# Nanobody design against a Desulfobacteraceae recombinase domain

The nanobody covers a surface of helices and loops, where lysines and arginines surround a hydrophobic patch. The target is a recombinase domain-containing protein from Desulfobacteraceae bacterium IS3, possibly just one domain of it. All structures and outcomes here are computed, and none is measured.

Target sequence: MTEKRTDILLDDIKNNLLKIKEYRDMGIPVRKLREYTLPIKNDLKEWILDQRSQNISYQKIEAKLHQEGVLTLSGKRKWDSRTICKIEKGKVLK

Starting nanobody: QVQLQESGGGLVQAGGSLRLSCAASGGTSSINIMAWFRQAPGKAREFAAGIFWSDGITDYEDSVKGRFTISRDNAKNTMYLQMNSLKPEDTAVYYCAAGDYDFFDFTDDEDDYDYWGKGTQVTVSS

A model of the two together, with the target as the first chain:
């Protein structure tokens, strides 16, 4: 994956997580949004796998997500390496 | 390595109440979400209720909403499920599940939970 394509993917992930936060703030249960959340989880996996293929550590991935202002899956601002590892190693969701 | 133990199951008449407990032990500092799943005879296991461990945000399956209340005691690493107005269709084995995985949190996908209890039987007689 090219550097420019990787940046586009991360920006898409960022924007989609913001949309999920908007729905959550409206009181919509996130579990009812699976048609929207599953693609985000798969896109995160793709992006993380690309970073890991370049020998970028989980800690550096965490720092990049913080630097770019990407919300966590639950809408928080602080990632942790355990979550990043689980996304990398989890199933592809459909 | 998180270990989960359910308790509080039993036999109760329709309209009655029951309180389930799930005690977590081991590496519990990593727990991010906990949930109750249930499996009725001959059916797939399904999500009933979930709770975010850090801030206590909860969610419920529609069939139990208003009757079941999930709660937590962070000091005891214990999750509870208060079940009121029980119906025969609530008869199931109830499983405690936990994840150290911060995904959308109110997921009904079993694969998002890494740790599981052995289950406790709840039987609601008519």
């Amino acid at each position: 994956m090219t550097e420019k394509r990787t940046d586009i993917l991360l920006d898409d992930i960022k924007n989609n997580l913001l949309k999920i936060k908007e729905y959550r703030d409206m009181g919509i249960p996130v579990r009812k949004l699976r048609e929207y959340t599953l693609p985000i989880k798969n896109d995160l996996k793709e992006w993380i796998l690309d970073q890991r293929s370049q020998n970028i550590s989980y800690q550096k991935i965490e720092a990049k997500l913080h630097q770019e202002g990407v919300l966590t899956l639950s809408g928080k601002r602080k990632w942790d390496s355990r979550t990043i590892c689980k996304i990398e190693k989890g199933k592809v969701l459909k | 390595q998180v270990q989960l133990q359910e308790s509080g199951g039993g036999l109760v008449q329709a309209g009655g109440s029951l309180r389930l407990s799930c005690a977590a032990s081991g590496g519990t500092s990593s727990i991010n979400i906990m949930a109750w799943f249930r499996q009725a005879p001959g059916k797939a296991r399904e999500f009933a209720a979930g709770i975010f461990w850090s801030d206590g945000i909860t969610d419920y399956e529609d069939s139990v909403k208003g009757r079941f209340t999930i709660s937590r005691d962070n000091a005891k690493n214990t999750m509870y499920l208060q079940m009121n107005s029980l119906k025969p269709e609530d008869t199931a084995v109830y499983y405690c599940a936990a994840g150290d995985y911060d995904f959308f949190d109110f997921t009904d996908d079993e694969d998002d939970y890494d740790y599981w209890g052995k289950g406790t039987q709840v039987t609601v007689s008519s």

Residues are numbered sequentially along each chain, without an antibody numbering scheme. At the start, the binder's CDR3 sets F104 against target L17, I20, V30, T37, I40 and L73, while its D102 hydrogen-bonds to target T72 and S74. Acidic binder residues pair with target R31, K32, R34, K41, K86 and K91. Each step mutates the best design so far, called the reference, and is compared with it.

Step 1. S30→Y leaves predicted binding unchanged. In CDR1, the serine only brushes target R82, whereas the tyrosine lies against it. Aromatic rings often pair well with arginine, but this contact brings no evident benefit, and the starting design remains the reference.

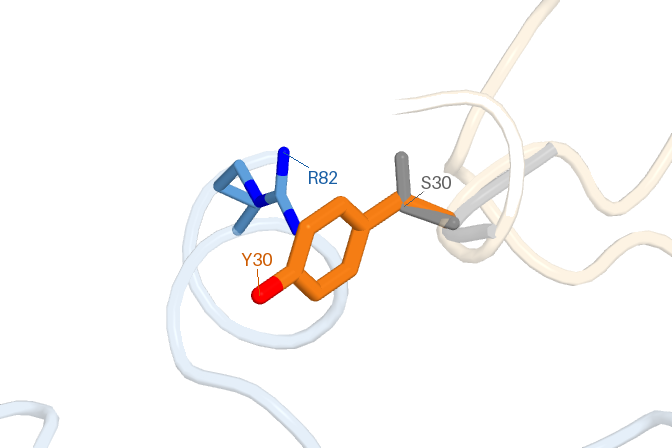
S30→Y beside target R82, with the old binder laid onto the new pose; in close-ups the old side chain is gray, the new one orange and target residues blue. Only one of the repeated predictions is pictured each time, with dashes for its possible hydrogen bonds; only those that persist from model to model count as bonds in the text.

Step 2. With S54→E and D55→F in CDR2, predicted affinity falls. Previously, S54 grazes target K76 and D55 has no lasting partner. A glutamate might be expected to suit the nearby lysine, but the variant cannot be placed reliably, so contacts do not explain the loss. Neither mutation is kept.

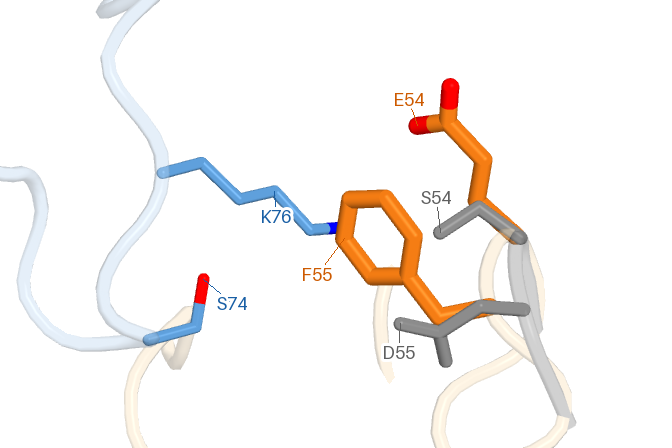
S54→E and D55→F near target S74 and K76, with the variant laid onto the earlier design's pose.

Step 3. The CDR3 pair F106→L and D109→Y is predicted to be tolerated, with no gain. Position 106 stays at the fringe of target R31, while Y109 rests against target R34, which the aspartate only skims. Binder F103 gains contact with target I87, but D102 loses its hydrogen bonds to S74 and T83. These changes may offset each other, and the reference stands.

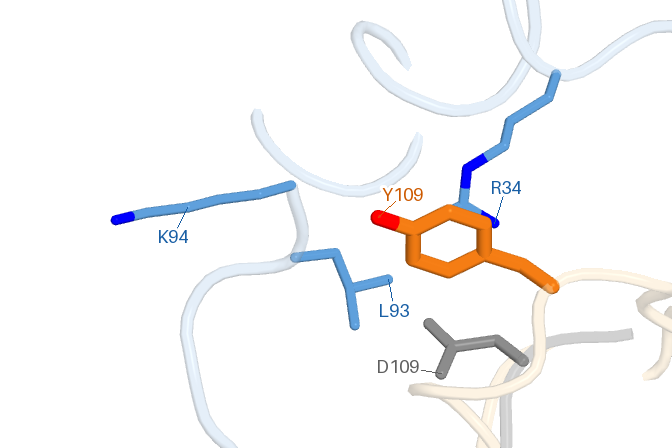
D109→Y with target R34, L93 and K94.

Step 4. S30→G with D105→G scores above the reference. G30 remains marginal to target R82, and G105 comes lightly up to L73 and S74, where the aspartate has no steady contact. Binder F103 now meets target L44, W79 and I87, though D102 leaves T83 and F104 leaves L17. Glycine may let CDR3 settle differently, but neither mutation can be credited alone. Both enter the reference.

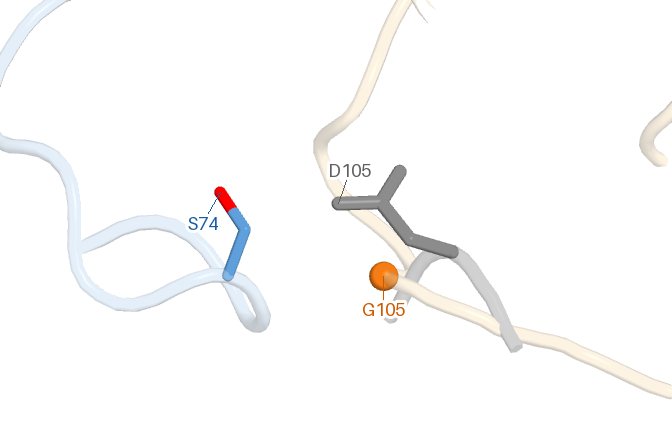
D105→G beside target S74.

Step 5. Predicted affinity rises sharply with F103→S and F106→L. F103 lies among target K41, L44, T72, L73, W79 and I87, whereas the serine only brushes L73 and S74. Position 106 stays peripheral to V30 and R31. The pose shifts: binder D102 gains hydrogen bonds to the backbone of L73 and S74, and the D100 backbone bonds to K86 as Y101 leaves it. Removing a bulky ring plausibly lets the polar groups seat better, although the two mutations are not separated. Both are carried forward.

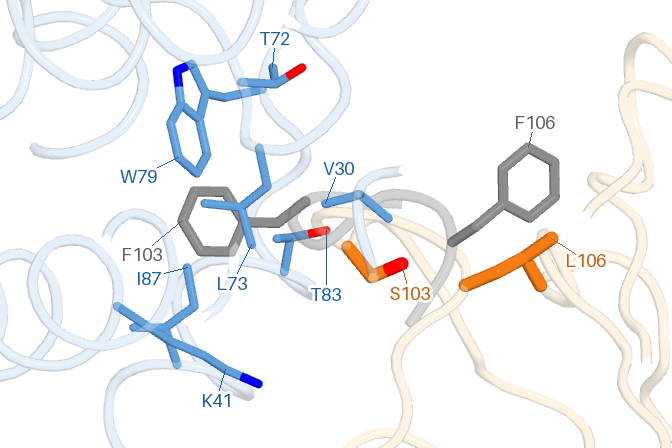
F103→S and F106→L among target V30, K41, T72, L73, W79, T83 and I87.

Step 6. N32→D together with S103→F is predicted to be highly damaging. In CDR1, D32 forms a salt bridge with target R82, where the asparagine has no stable contact, and the restored F103 returns to L44, T72, L73 and W79. However, the pose moves, binder Y101 leaves R82, and D102 loses its bonds to the backbone of L73 and S74. Those losses may outweigh the added contacts. The pair is dropped.

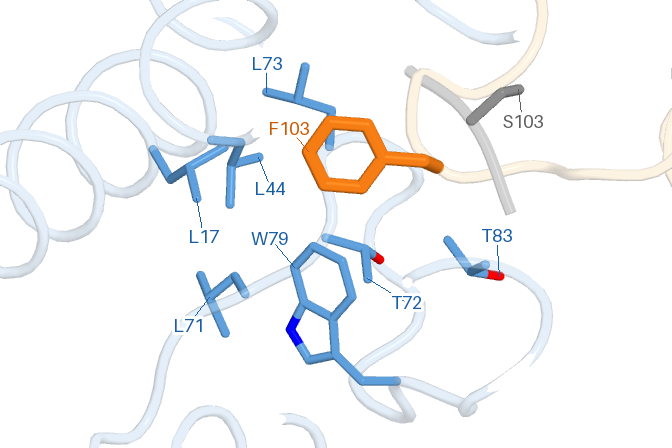
S103→F with target L17, L44, L71, T72, L73, W79 and T83.

Step 7. With F52→Y, predicted binding is improved. This CDR2 position goes from no steady contact to a light touch on target V30. Binder Y101 regains K86, while the backbone bonds from D100 to K86 and from D102 to T83 disappear. The added hydroxyl may suit a partly exposed site, but the contacts offer no clear explanation. Y52 joins the reference.

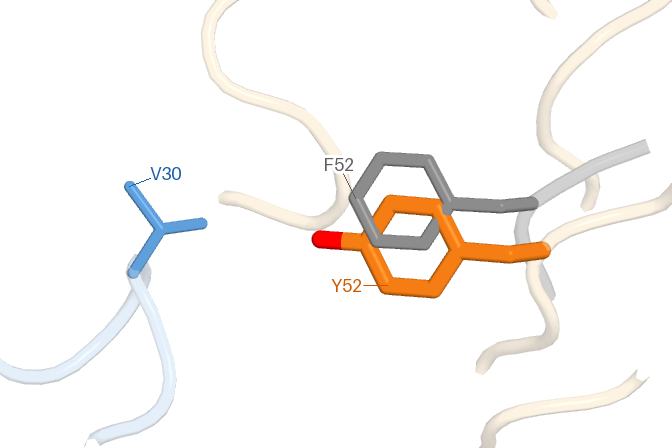
F52→Y next to target V30.

Step 8. L106→K scores far below the reference. The leucine sits at the edge of target V30 and R31, while the lysine lies against R34 in a shifted pose. Target R31 loses binder F47, D59 and Y60, and meets Y52, D55 and I57 instead. A positive charge plausibly fits poorly between these arginines, and L106 stays.

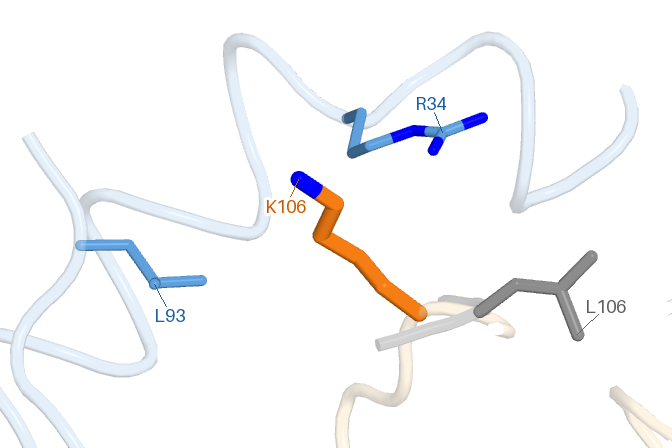
L106→K near target R34 and L93, with the old binder laid onto the new pose.

Step 9. Combining Y52→W and S103→M greatly reduces predicted binding. W52 contacts target S74 rather than V30, M103 keeps the serine's backbone hydrogen bond to S74, and binder D108 loses its salt bridge with R31. Both side chains grow, so crowding is possible, but the modest contact changes do not account well for so large a drop. Neither is retained.

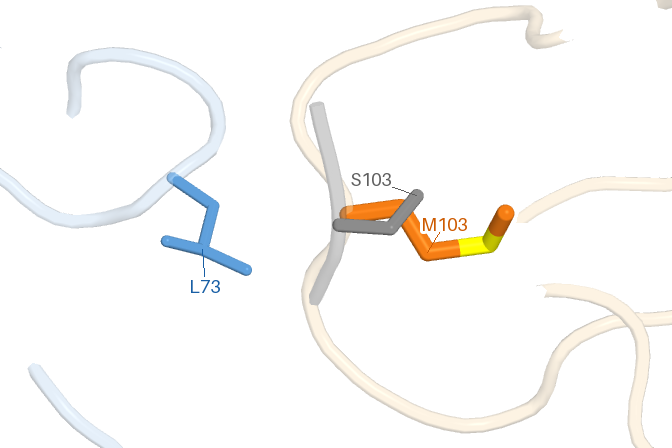
S103→M beside target L73.

Step 10. Predicted affinity falls steeply with S103→P and D111→Y in CDR3. In the reference, S103 bonds backbone to backbone with target S74, and D111 lies loosely by K86, K91 and L93. The variant has no dependable pose, so any cause is conjecture: proline restricts the loop and lacks a backbone NH, while tyrosine removes a negative charge near lysines. The reference is unchanged.

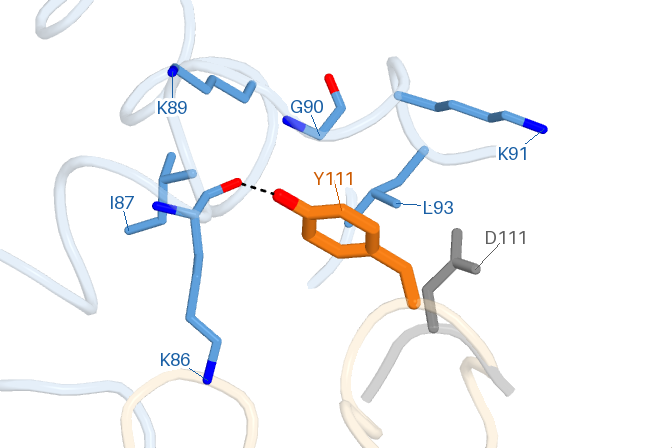
D111→Y with target K86, I87, K89, G90, K91 and L93.

Step 11. D102→E plus G105→D is predicted to be very damaging. Beforehand, D102 hydrogen-bonds to target T72, S74 and the backbone of L73 and S74, while G105 just reaches V30. The new complex is too uncertain to interpret. Glutamate may be too long for that network, or aspartate may restrict the loop at 105. Both are discarded.

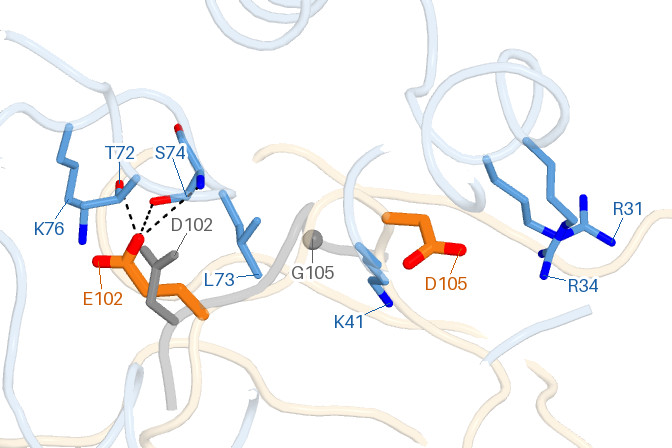
D102→E and G105→D with target R31, R34, K41, T72, L73, S74 and K76.

Step 12. S103→F and G105→D, both returns to starting residues, score well below the reference. F103 adds extensive contact with target L44, T72, L73, W79, T83 and I87. D105 presses on V30, which glycine only grazes, and pairs with R24. Yet the binder's D102 side chain gives up its bonds to L73 and S74 and turns to K76. As in step 6, the ring's return coincides with disruption of this network, suggesting that the two compete. The pair is not kept.

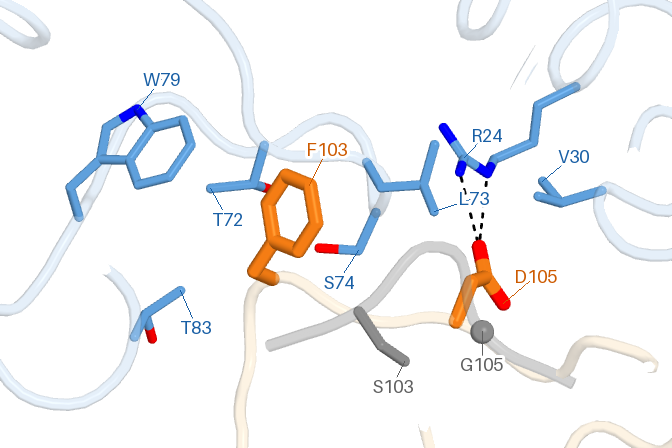
S103→F and G105→D among target R24, V30, T72, L73, S74, W79 and T83.

Step 13. Y101→F makes no appreciable difference to predicted affinity. Either CDR3 ring lies against target R82 and K86, so the hydroxyl appears dispensable. The reference keeps Y101.

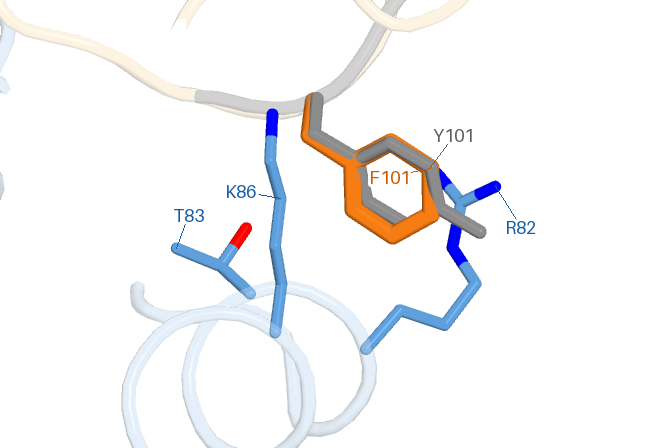
Y101→F with target R82, T83 and K86.

Step 14. For F104→I, predicted binding is reduced. Isoleucine preserves the backbone bond to target R24 and contact with T37 and L73, but no longer reaches L17, I20, V30, I40 or K41. Binder Y101 and D102 also rearrange, with Y101 leaving R82 and K86. The smaller, branched side chain probably underfills the hydrophobic patch, and F104 remains.

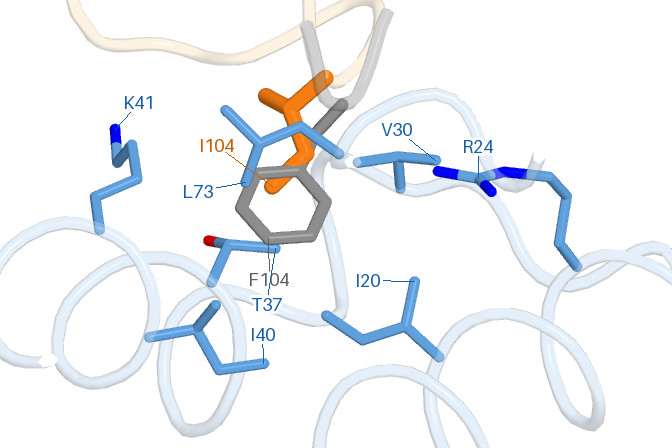
F104→I with target I20, R24, V30, T37, I40, K41 and L73.

Step 15. L106→F lowers predicted affinity markedly. Unlike the lightly touching leucine, the ring presses against target V30, R34 and K41, and the pose shifts. Binder D102 loses the L73 backbone and T83, and S103 loses its bond to S74. This isolated reversal shows that leucine matters in the current loop, although the same position seems indifferent in step 3's different background. L106 is retained.

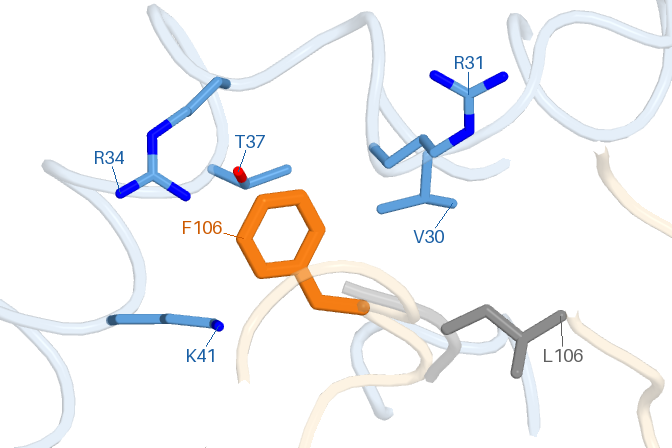
L106→F near target V30, R31, R34, T37 and K41, with the old binder laid onto the new pose.

Step 16. The variant with D102→I and G105→M scores much lower than the reference. Isoleucine cannot make the aspartate's side-chain hydrogen bonds to the target's T72–S74 loop, and lies against K86 and I87 instead. M105 extends from glycine's slight contact with V30 to cover T37 and L73 too. In the altered pose, binder S103 loses S74 and F104 loses L17 and I20, suggesting that the methionine competes for the patch. Neither mutation is adopted.

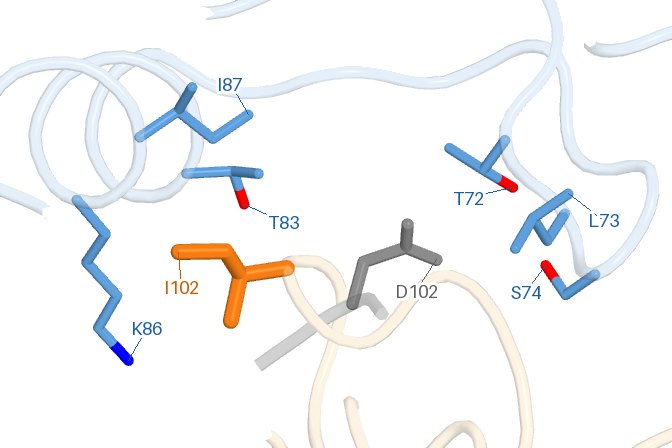
D102→I with target T72, L73, S74, T83, K86 and I87.

Step 17. With Y52→D and F104→Y, predicted binding is strongly reduced. D52 loses the light contact with target V30. Y104 stays in the patch and hydrogen-bonds to the T37 backbone, but lacks the phenylalanine's contacts with L17 and I40 and its bond to R24. Burying a hydroxyl may be costly, though removing the ring at 52 could equally contribute. Both are set aside.

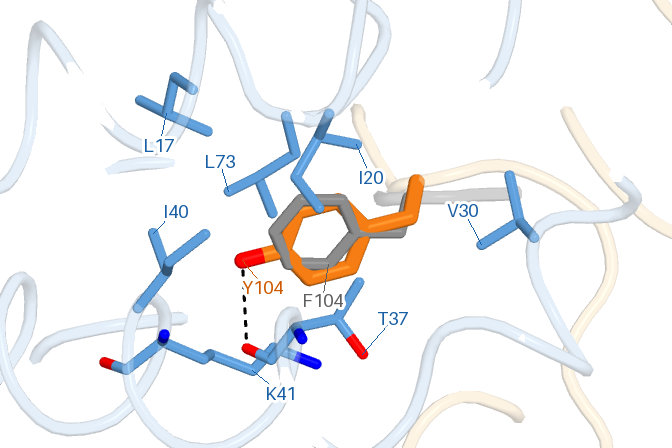
F104→Y with target L17, I20, V30, T37, I40, K41 and L73.

The best design overall is the reference from step 7, carrying S30→G, F52→Y, F103→S, D105→G and F106→L. It scores far above the start, and its interface is predicted with confidence.

Final nanobody: QVQLQESGGGLVQAGGSLRLSCAASGGTSGINIMAWFRQAPGKAREFAAGIYWSDGITDYEDSVKGRFTISRDNAKNTMYLQMNSLKPEDTAVYYCAAGDYDSFGLTDDEDDYDYWGKGTQVTVSS

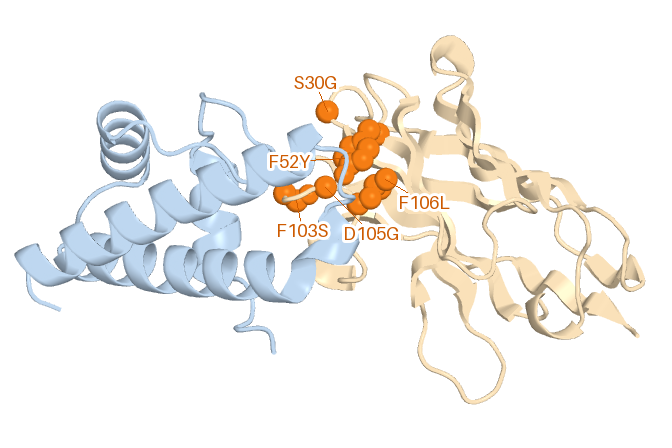
The final complex, with the target pale blue, the binder pale orange and side chains that differ from the start as orange spheres.

The predictions favor a CDR3 that fills the target's hydrophobic patch with F104 and grips its T72–S74 loop through D102 and the backbone of S103. Phenylalanine fits better than isoleucine at 104. A short acid at 102, serine at 103 and glycine at 105 are favored, though these positions are only changed in pairs. Leucine is preferred at 106 and tyrosine at 52, while either tyrosine or phenylalanine serves at 101 against target R82 and K86.

Around this core, the modelled interface matches the target's positive charges with acids. Binder D59, E61 and D108 pair with R31, supported by F47 and Y60. Binder D62 pairs with K32, D109 with R34, D112 with K41 and D114 with K86, though none of these acids is tested alone. The predictions argue against lysine or phenylalanine at 106 in the final loop, and against added bulk at 103 or 105 that gains contacts while displacing D102 or F104.